# Side-chain replacements in a minibinder against a DUF2789 protein

The target was a DUF2789 domain-containing protein from Oceanospirillaceae: MLYYDTEMQQLFKQLGLNDDPDSIDDFIEQNKIYTHELHIADAPCWSKSQSDFLRESIYYDSKWSDSIDELDIILRN

The starting design was a 69-residue minibinder: MSEEEKKEVFKELLKEIRKLRKENPILSQADFVYLKLAAMKVYKGKKSPSEIRKIMEEKLKEAEEKAKQ

Predicted complex (target, then binder):
Amino acid sequence: MLYYDTEMQQLFKQLGLNDDPDSIDDFIEQNKIYTHELHIADAPCWSKSQSDFLRESIYYDSKWSDSIDELDIILRN
Amino acid sequence: MSEEEKKEVFKELLKEIRKLRKENPILSQADFVYLKLAAMKVYKGKKSPSEIRKIMEEKLKEAEEKAKQ
């Protein structure tokens, strides 16, 4: 749904991940978050640099914040 | 609303939720997940933006009441 747009693909590229739609689908399917208490940056799928990027982007309300919030929603849906 | 308009309103609500989080550290991580999932309902056409803003106010009041205990 949301993860096929240009902004979502740019976020995946920024994270160093394959950004084609099939790869994004696979990532989401493989990394679902089933508890509301887990911060997205603390999910086990991330490297430390990926986790730090996500945490800092949320804290500073960076240009990535909308896309990260969209990913957060999609991972938990 | 058009799909573009729904996405624009949804992004506006996400920005409001992030501001609410920044201004109100009493809100838990689970509270923010709840609010973001609720905001997605506007994008799906299931709730209005005003309904989401009311939910935001209710969640903040709930968190403030817990802090008094």
């Amino acid at each position: 749904m949301l993860y096929y747009d240009t902004e979502m693909q740019q976020l995946f590229k920024q994270l160093g991940l394959n950004d084609d739609p099939d790869s994004i689908d696979d990532f989401i399917e493989q990394n679902k978050i089933y508890t509301h208490e887990l911060h997205i940056a603390d999910a086990p799928c991330w490297s430390k640099s990926q986790s730090d990027f996500l945490r800092e982007s949320i804290y500073y309300d960076s240009k990535w914040s909308d896309s990260i919030d969209e990913l957060d929603i999609i991972l938990r849906n | 609303m058009s799909e573009e308009e729904k996405k624009e309103v949804f992004k506006e609500l996400l920005k409001e939720i992030r501001k609410l989080r920044k201004e109100n550290p009493i809100l838990s991580q689970a509270d923010f997940v709840y609010l973001k999932l609720a905001a997605m309902k506007v994008y799906k056409g299931k709730k209005s933006p005003s309904e989401i803003r009311k939910i935001m106010e209710e969640k903040l009041k709930e968190a403030e009441e817990k802090a008094k205990q």

All structures and binding changes here came from a model's prediction of each variant's interface, and none was measured.

1. The first trial changed V to L at position 33, in the binder's second helix, and the predicted effect on binding was strongly detrimental. Both side chains lay against target H36 and R76, but with leucine, binder A30 lost touch with target H36, and binder L37 with target I73. The longer side chain may have propped its neighbours away from the surface.

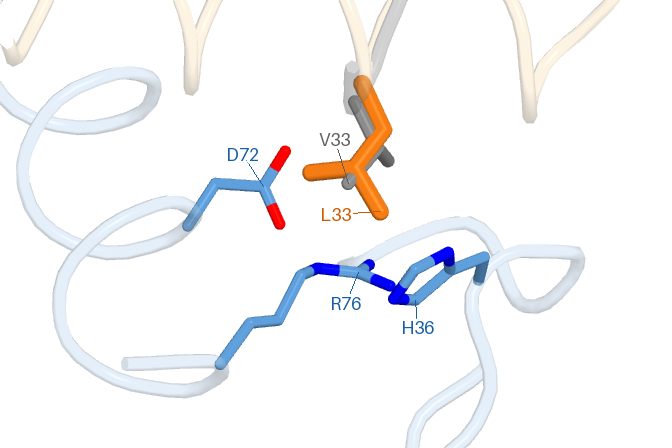
V to L at position 33, with the old side chain in gray, the new one in orange, and target H36, D72 and R76 in blue. These views use one predicted model apiece and draw its polar contacts as dashes; the discussion ignores those that don't recur across predictions.

2. For A to T at position 30, also in the second helix, the predicted binding outlook was likely neutral. Threonine met target H36 and E37 as alanine had. Binder Q29 gained a hydrogen bond to the backbone of target H36, without evident benefit, and the baseline kept its alanine.

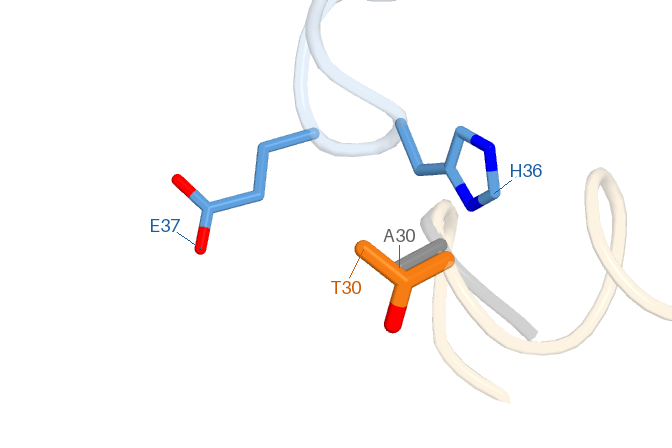
A to T at position 30, beside target H36 and E37.

3. Set against the baseline, A to S at position 30 was about equivalent in predicted binding and was not kept. Serine touched target H36 but no longer E37. Together with the threonine result, this suggested that the site tolerated small side chains, with or without a hydroxyl.

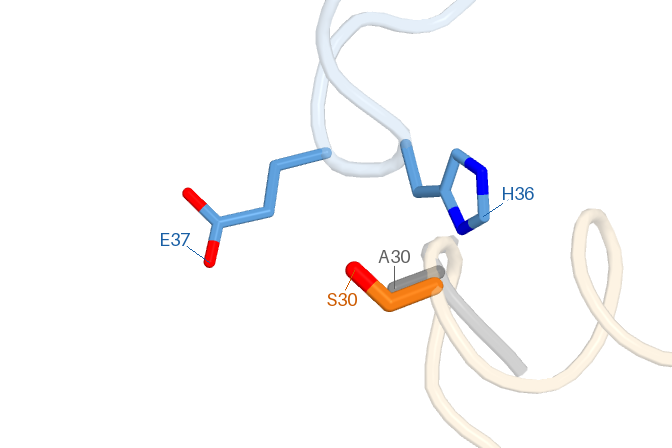
A to S at position 30, beside target H36 and E37.

4. In terms of predicted binding, V to F at position 33 with L to I at position 37 was a large step backward. The ring added target D72 and I73 to valine's contacts, while residue 37, a turn along the helix, went from resting on target H36 and I73 to grazing I73 and N77. Extra bulk at position 33 was again a suspect, though either replacement could have contributed.

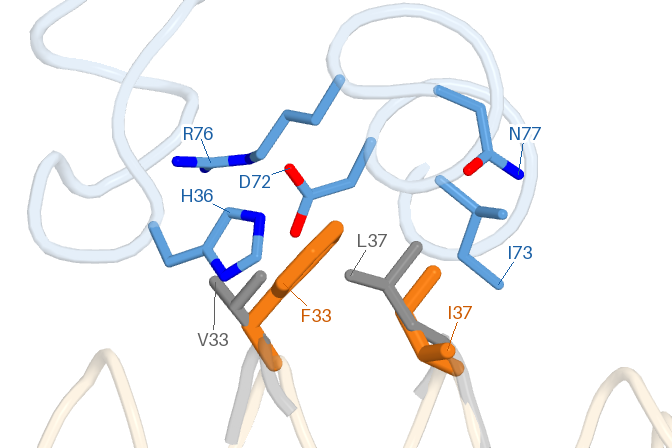
V to F at position 33 and L to I at position 37, with target H36, D72, I73, R76 and N77.

5. The variant with R to A at position 18, modelled with the target, seemed a far weaker binder. From the first helix, arginine had formed salt bridges with target D61, D66 and D69 and leaned on S65. With alanine, the binder could not be placed reliably, suggesting that a long, positive side chain in this acidic cluster anchored the complex.

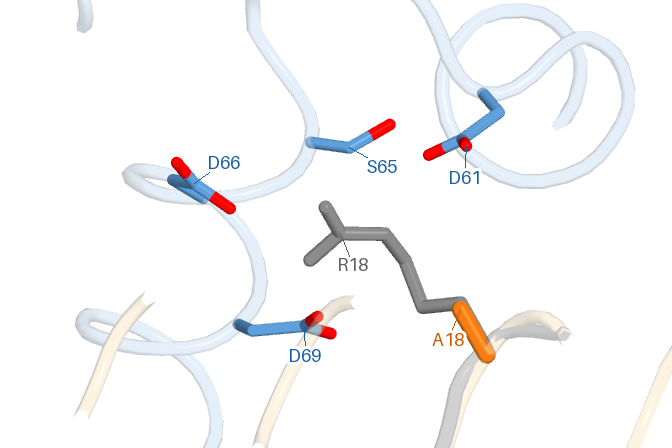
R to A at position 18, laid onto the baseline's pose, with target D61, S65, D66 and D69.

6. This trial tried Y to K at position 43, and binding rose, according to the model. Tyrosine, on the second helix, had rested against target M1 and L2, whereas lysine formed a salt bridge with target E70. Pairing with a helical acid was apparently worth more than covering the tip of the target's chain. The K43 variant became the baseline.

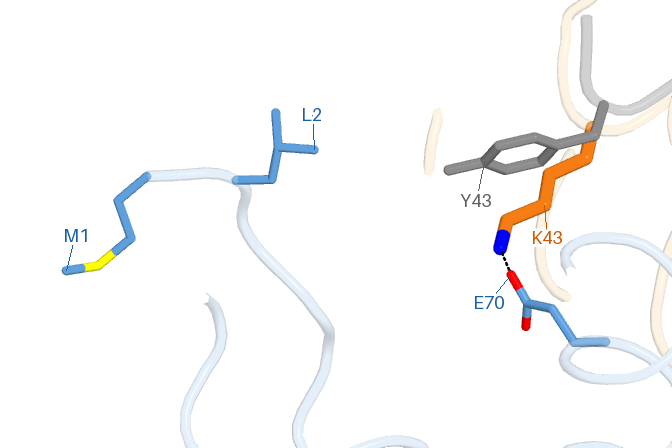
Y to K at position 43, with target M1, L2 and E70.

7. The predicted effect of F to N at position 10 with K to Y at position 22, both in the first helix, was strongly detrimental. Phenylalanine had covered target E70 and I73, while lysine had paired with target D61 and hydrogen-bonded to the backbone of Y59. No dependable binding arrangement emerged, which could have reflected the lost hydrophobic surface, the lost charge or both.

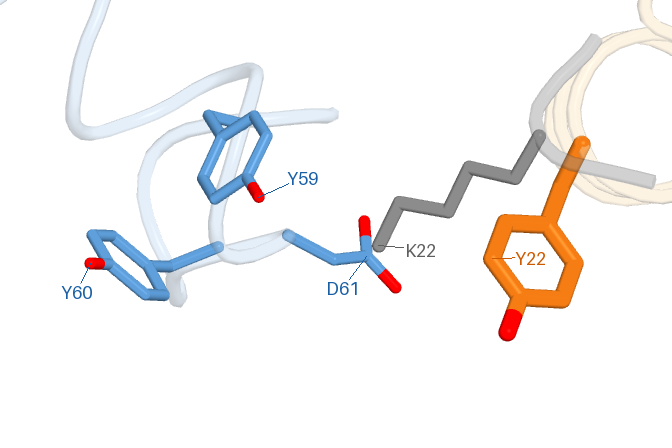
K to Y at position 22, with target Y59, Y60 and D61.

8. For L to K at position 14, the predicted binding outlook was strongly negative. Leucine, midway along the first helix, had lain against target D66 and D69. Those acids might have looked like natural partners for lysine, yet the model found no convincing fit. Leucine's shape and nonpolar surface probably mattered more here than a matching charge.

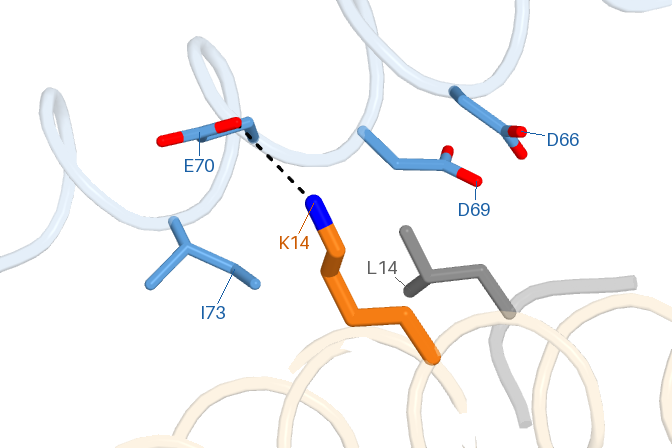
L to K at position 14, with target D66, D69, E70 and I73.

9. Compared with the baseline, E to A at position 3 was roughly equivalent in predicted binding. Neither side chain, near the start of the first helix, kept a steady contact with the target, which likely explained the indifference. The replacement was not carried forward.

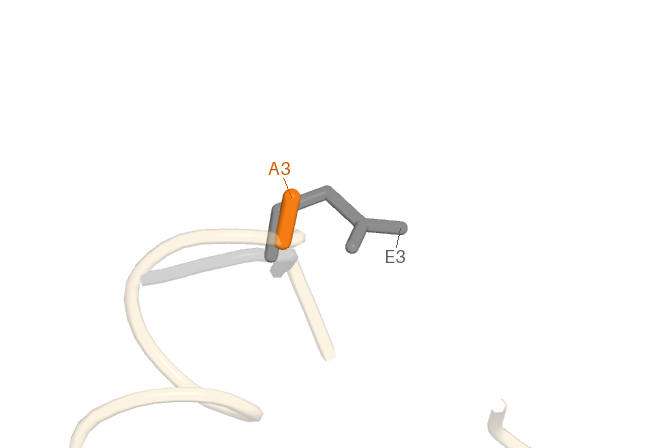
E to A at position 3, with no target residue near enough to be drawn.

10. For predicted binding, F to D at position 10 with L to F at position 14 was a long step backward. Aspartate gave up the old ring's contacts with target E70 and I73, and the new ring at position 14 touched target I73 instead of D66 and D69. Binder K7 also lost its salt bridge to target D5, and binder L37 its contact with target I73. Moving the aromatic group along the helix apparently could not preserve the fit.

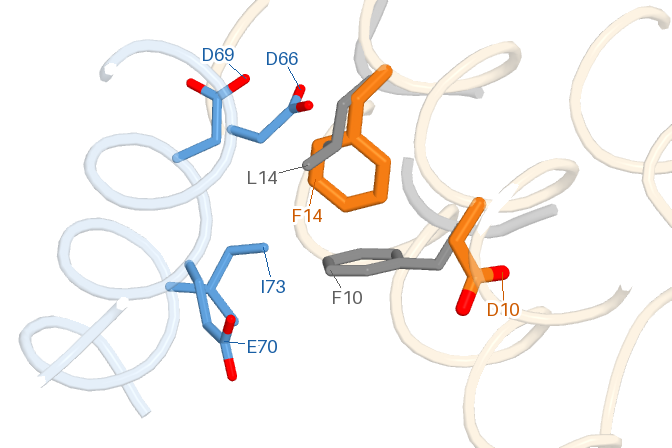
F to D at position 10 and L to F at position 14, with target D66, D69, E70 and I73.

11. Modelled in the complex, the variant with K to E at both positions 11 and 43 appeared a much weaker binder. The lysines had formed salt bridges with target E7 and E70, respectively. Binder E11 still touched target D66 but brought a negative charge close to it and to E70, while binder E43 found no lasting partner. Lost attraction and added repulsion were the likely causes.

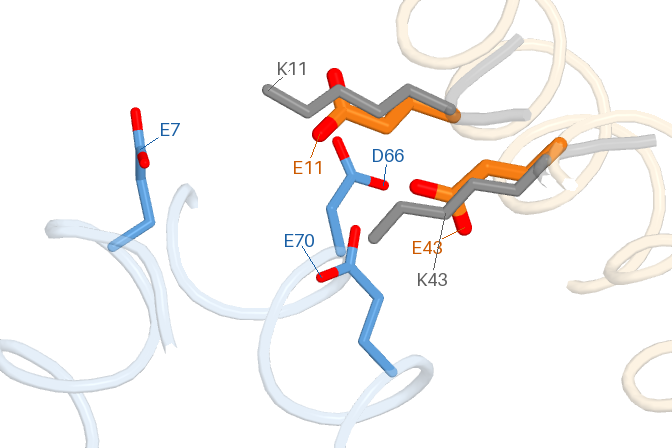
K to E at positions 11 and 43, with target E7, D66 and E70.

12. When F to Y at position 10 was tried with A to I at position 30, modelled binding dropped sharply. Tyrosine stayed on target I73 and hydrogen-bonded to E70, and isoleucine touched target H36 and E37. Binder Q29 gained hydrogen bonds to the backbone of target H36 and L38, and binder R18 settled against target D69, although binder K11 left target D66. These contacts, mostly gains, did not explain the drop.

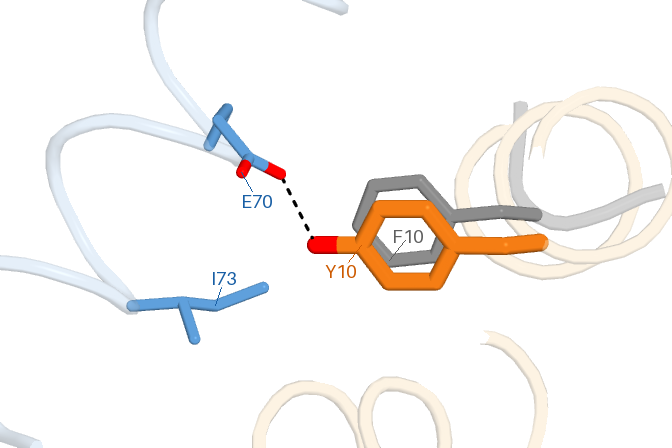
F to Y at position 10, beside target E70 and I73.

13. The predicted effect of K to N at position 7 on binding was neutral. Lysine, early in the first helix, had formed a salt bridge with target D5, and asparagine made no persistent contact. That bridge seemed dispensable, as ion pairs exposed to water often are. The baseline was unchanged.

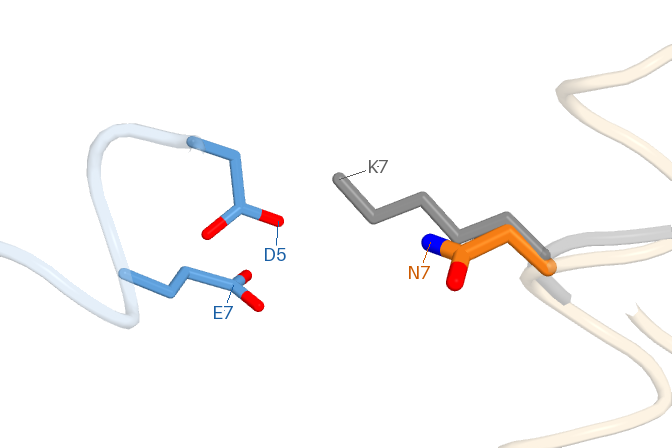
K to N at position 7, with target D5 and E7.

14. For R to N at position 18 with M to V at position 40, the computed binding outlook was very negative. Arginine had engaged target D61, S65, D66 and D69, and methionine had reached from the second helix to target E70 and I73. With both shortened, the binder's placement became uncertain. Judging by the earlier alanine variant, losing the arginine could have been enough.

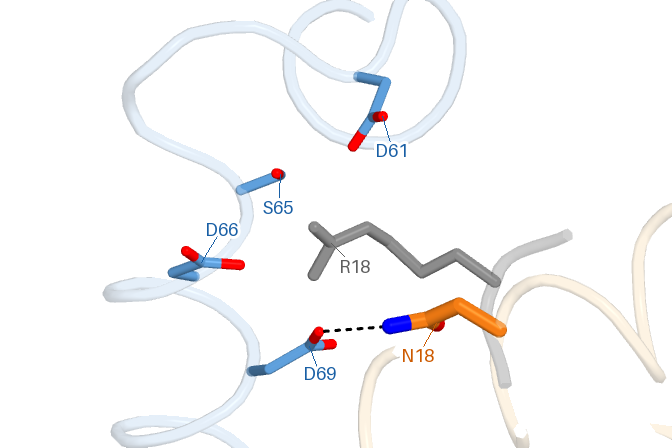
R to N at position 18, with target D61, S65, D66 and D69.

15. Against the baseline, V to D at position 33 with K to R at position 43 was predicted to bind far more weakly. Aspartate formed a salt bridge with target R76, but lost valine's contact with H36 and sat near the like charge of D72. Arginine, though positive, did not keep lysine's bridge to target E70. Binder R18 gained packing against target D69, while binder L37 left target I73. A suitable charge for one neighbour was apparently not enough.

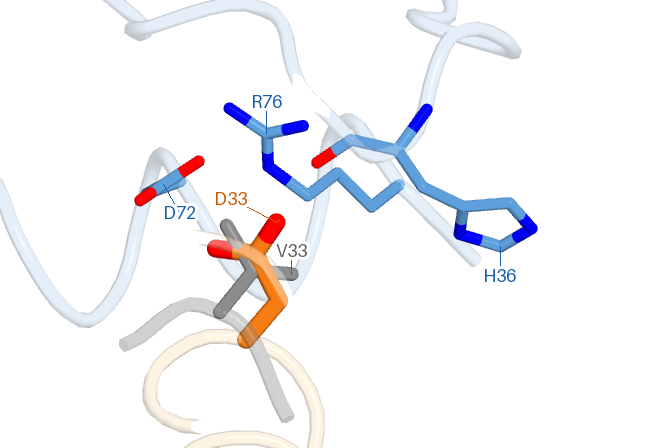
V to D at position 33, with target H36, D72 and R76.

16. In terms of predicted binding, R to Y at position 21 with Q to N at position 29 was an improvement. In the first helix, tyrosine just brushed target H39, where arginine had made no steady contact. In the second, glutamine had rested on target E37, L38 and H39; asparagine stayed against E37 and H39 and hydrogen-bonded to the backbone of H36 and L38. Binder R18 gained packing against target I58 and D69 and a hydrogen bond to S65, while binder L37 lost target I73. The shorter amide plausibly suited the target's loop, but neither replacement was tested alone. Both entered the baseline.

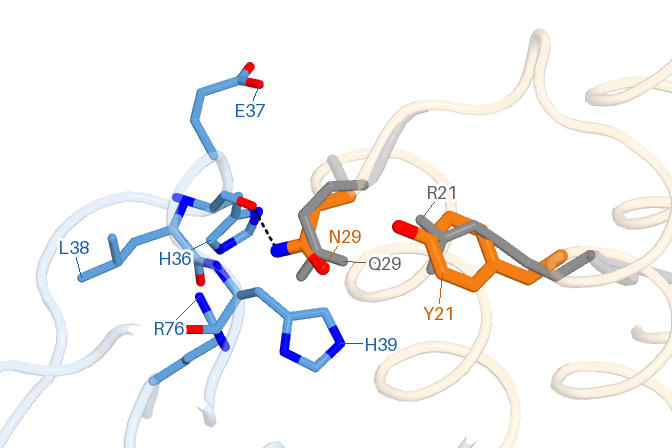
R to Y at position 21 and Q to N at position 29, with target H36, E37, L38, H39 and R76.

17. The computed effect of V to W at position 33 with M to L at position 40 was severely detrimental. Tryptophan kept target H36 and R76, and also pressed against D72 and hydrogen-bonded to its backbone. Leucine kept methionine's contact with target I73 but not E70. The result fitted a size limit at position 33, although the leucine might have shared the blame.

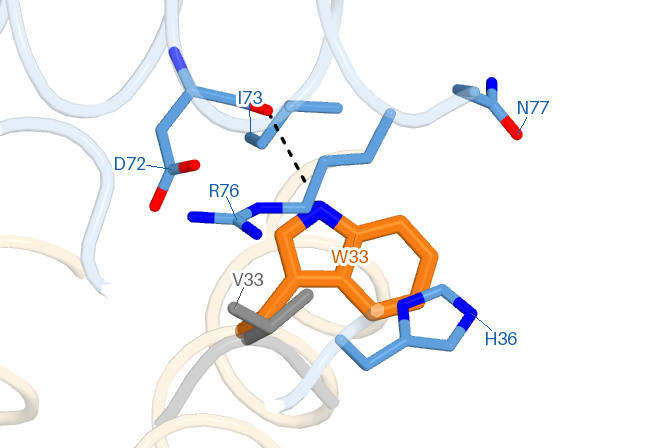
V to W at position 33, with target H36, D72, I73, R76 and N77.

18. The variant with L to E at position 14 and K to W at position 22 seemed, as modelled, a far weaker binder. Leucine had lain on target D66 and D69, and lysine had touched target Y59 and hydrogen-bonded to its backbone. No trustworthy complex emerged. Repulsion between glutamate and the target's acids was a reasonable guess, but could not be separated from the tryptophan's effect.

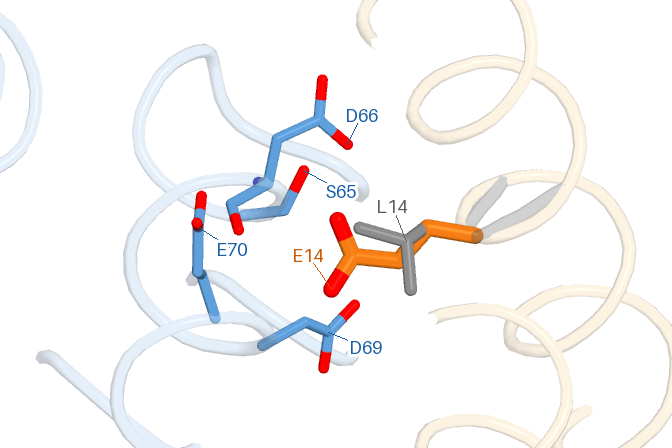
L to E at position 14, laid onto the baseline's pose, with target S65, D66, D69 and E70.

19. This trial tried K to R at position 22 with F to L at position 32, and binding fell, according to the model. Arginine lost the hydrogen bond to the backbone of target Y59 and only skimmed I58, Y59 and D61. Leucine, in the second helix, lost the ring's contact with target I58. Binder R18 also lost target I58 and its hydrogen bond to S65, suggesting that this whole corner had loosened.

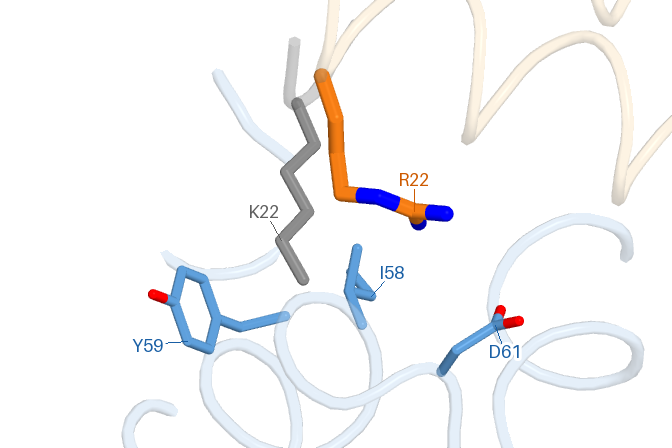
K to R at position 22, with target I58, Y59 and D61.

The best design carried Y to K at position 43, R to Y at position 21 and Q to N at position 29. It had a confidently modelled interface and was predicted to bind far better than the starting design.

Its sequence was: MSEEEKKEVFKELLKEIRKLYKENPILSNADFVYLKLAAMKVKKGKKSPSEIRKIMEEKLKEAEEKAKQ

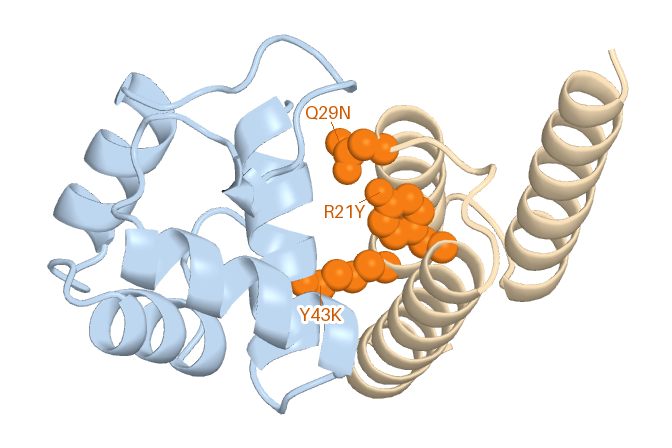
The final complex, with the target in pale blue, the binder in pale orange and the replaced side chains as orange spheres.

The predictions favored positive side chains placed to reach the target's acids: binder R18 at target D61, D66 and D69, binder K43 at target E70, and probably binder K11 at target E7. They also favored leucine at position 14, despite its acidic neighbours, and compact valine at position 33, against target H36 and R76. Binder K36 bridged target D69 and D72 but was never varied.

On the less direct evidence of paired replacements, they favored hydrophobic binder F10 and M40 over target I73, binder F32 against target I58, and binder K22 at the backbone of target Y59. Along the target's loop from H36 to H39, they preferred the short amide of binder N29, together with binder Y21. Positions 3 and 7 tolerated the changes tried, and position 30 accepted small residues.

The changes to avoid, by these predictions, were removing R18, charging position 14 and enlarging position 33. Every variant that turned a new acid toward the target's acidic helix also fared badly, and extra contacts alone were no guarantee of stronger predicted binding.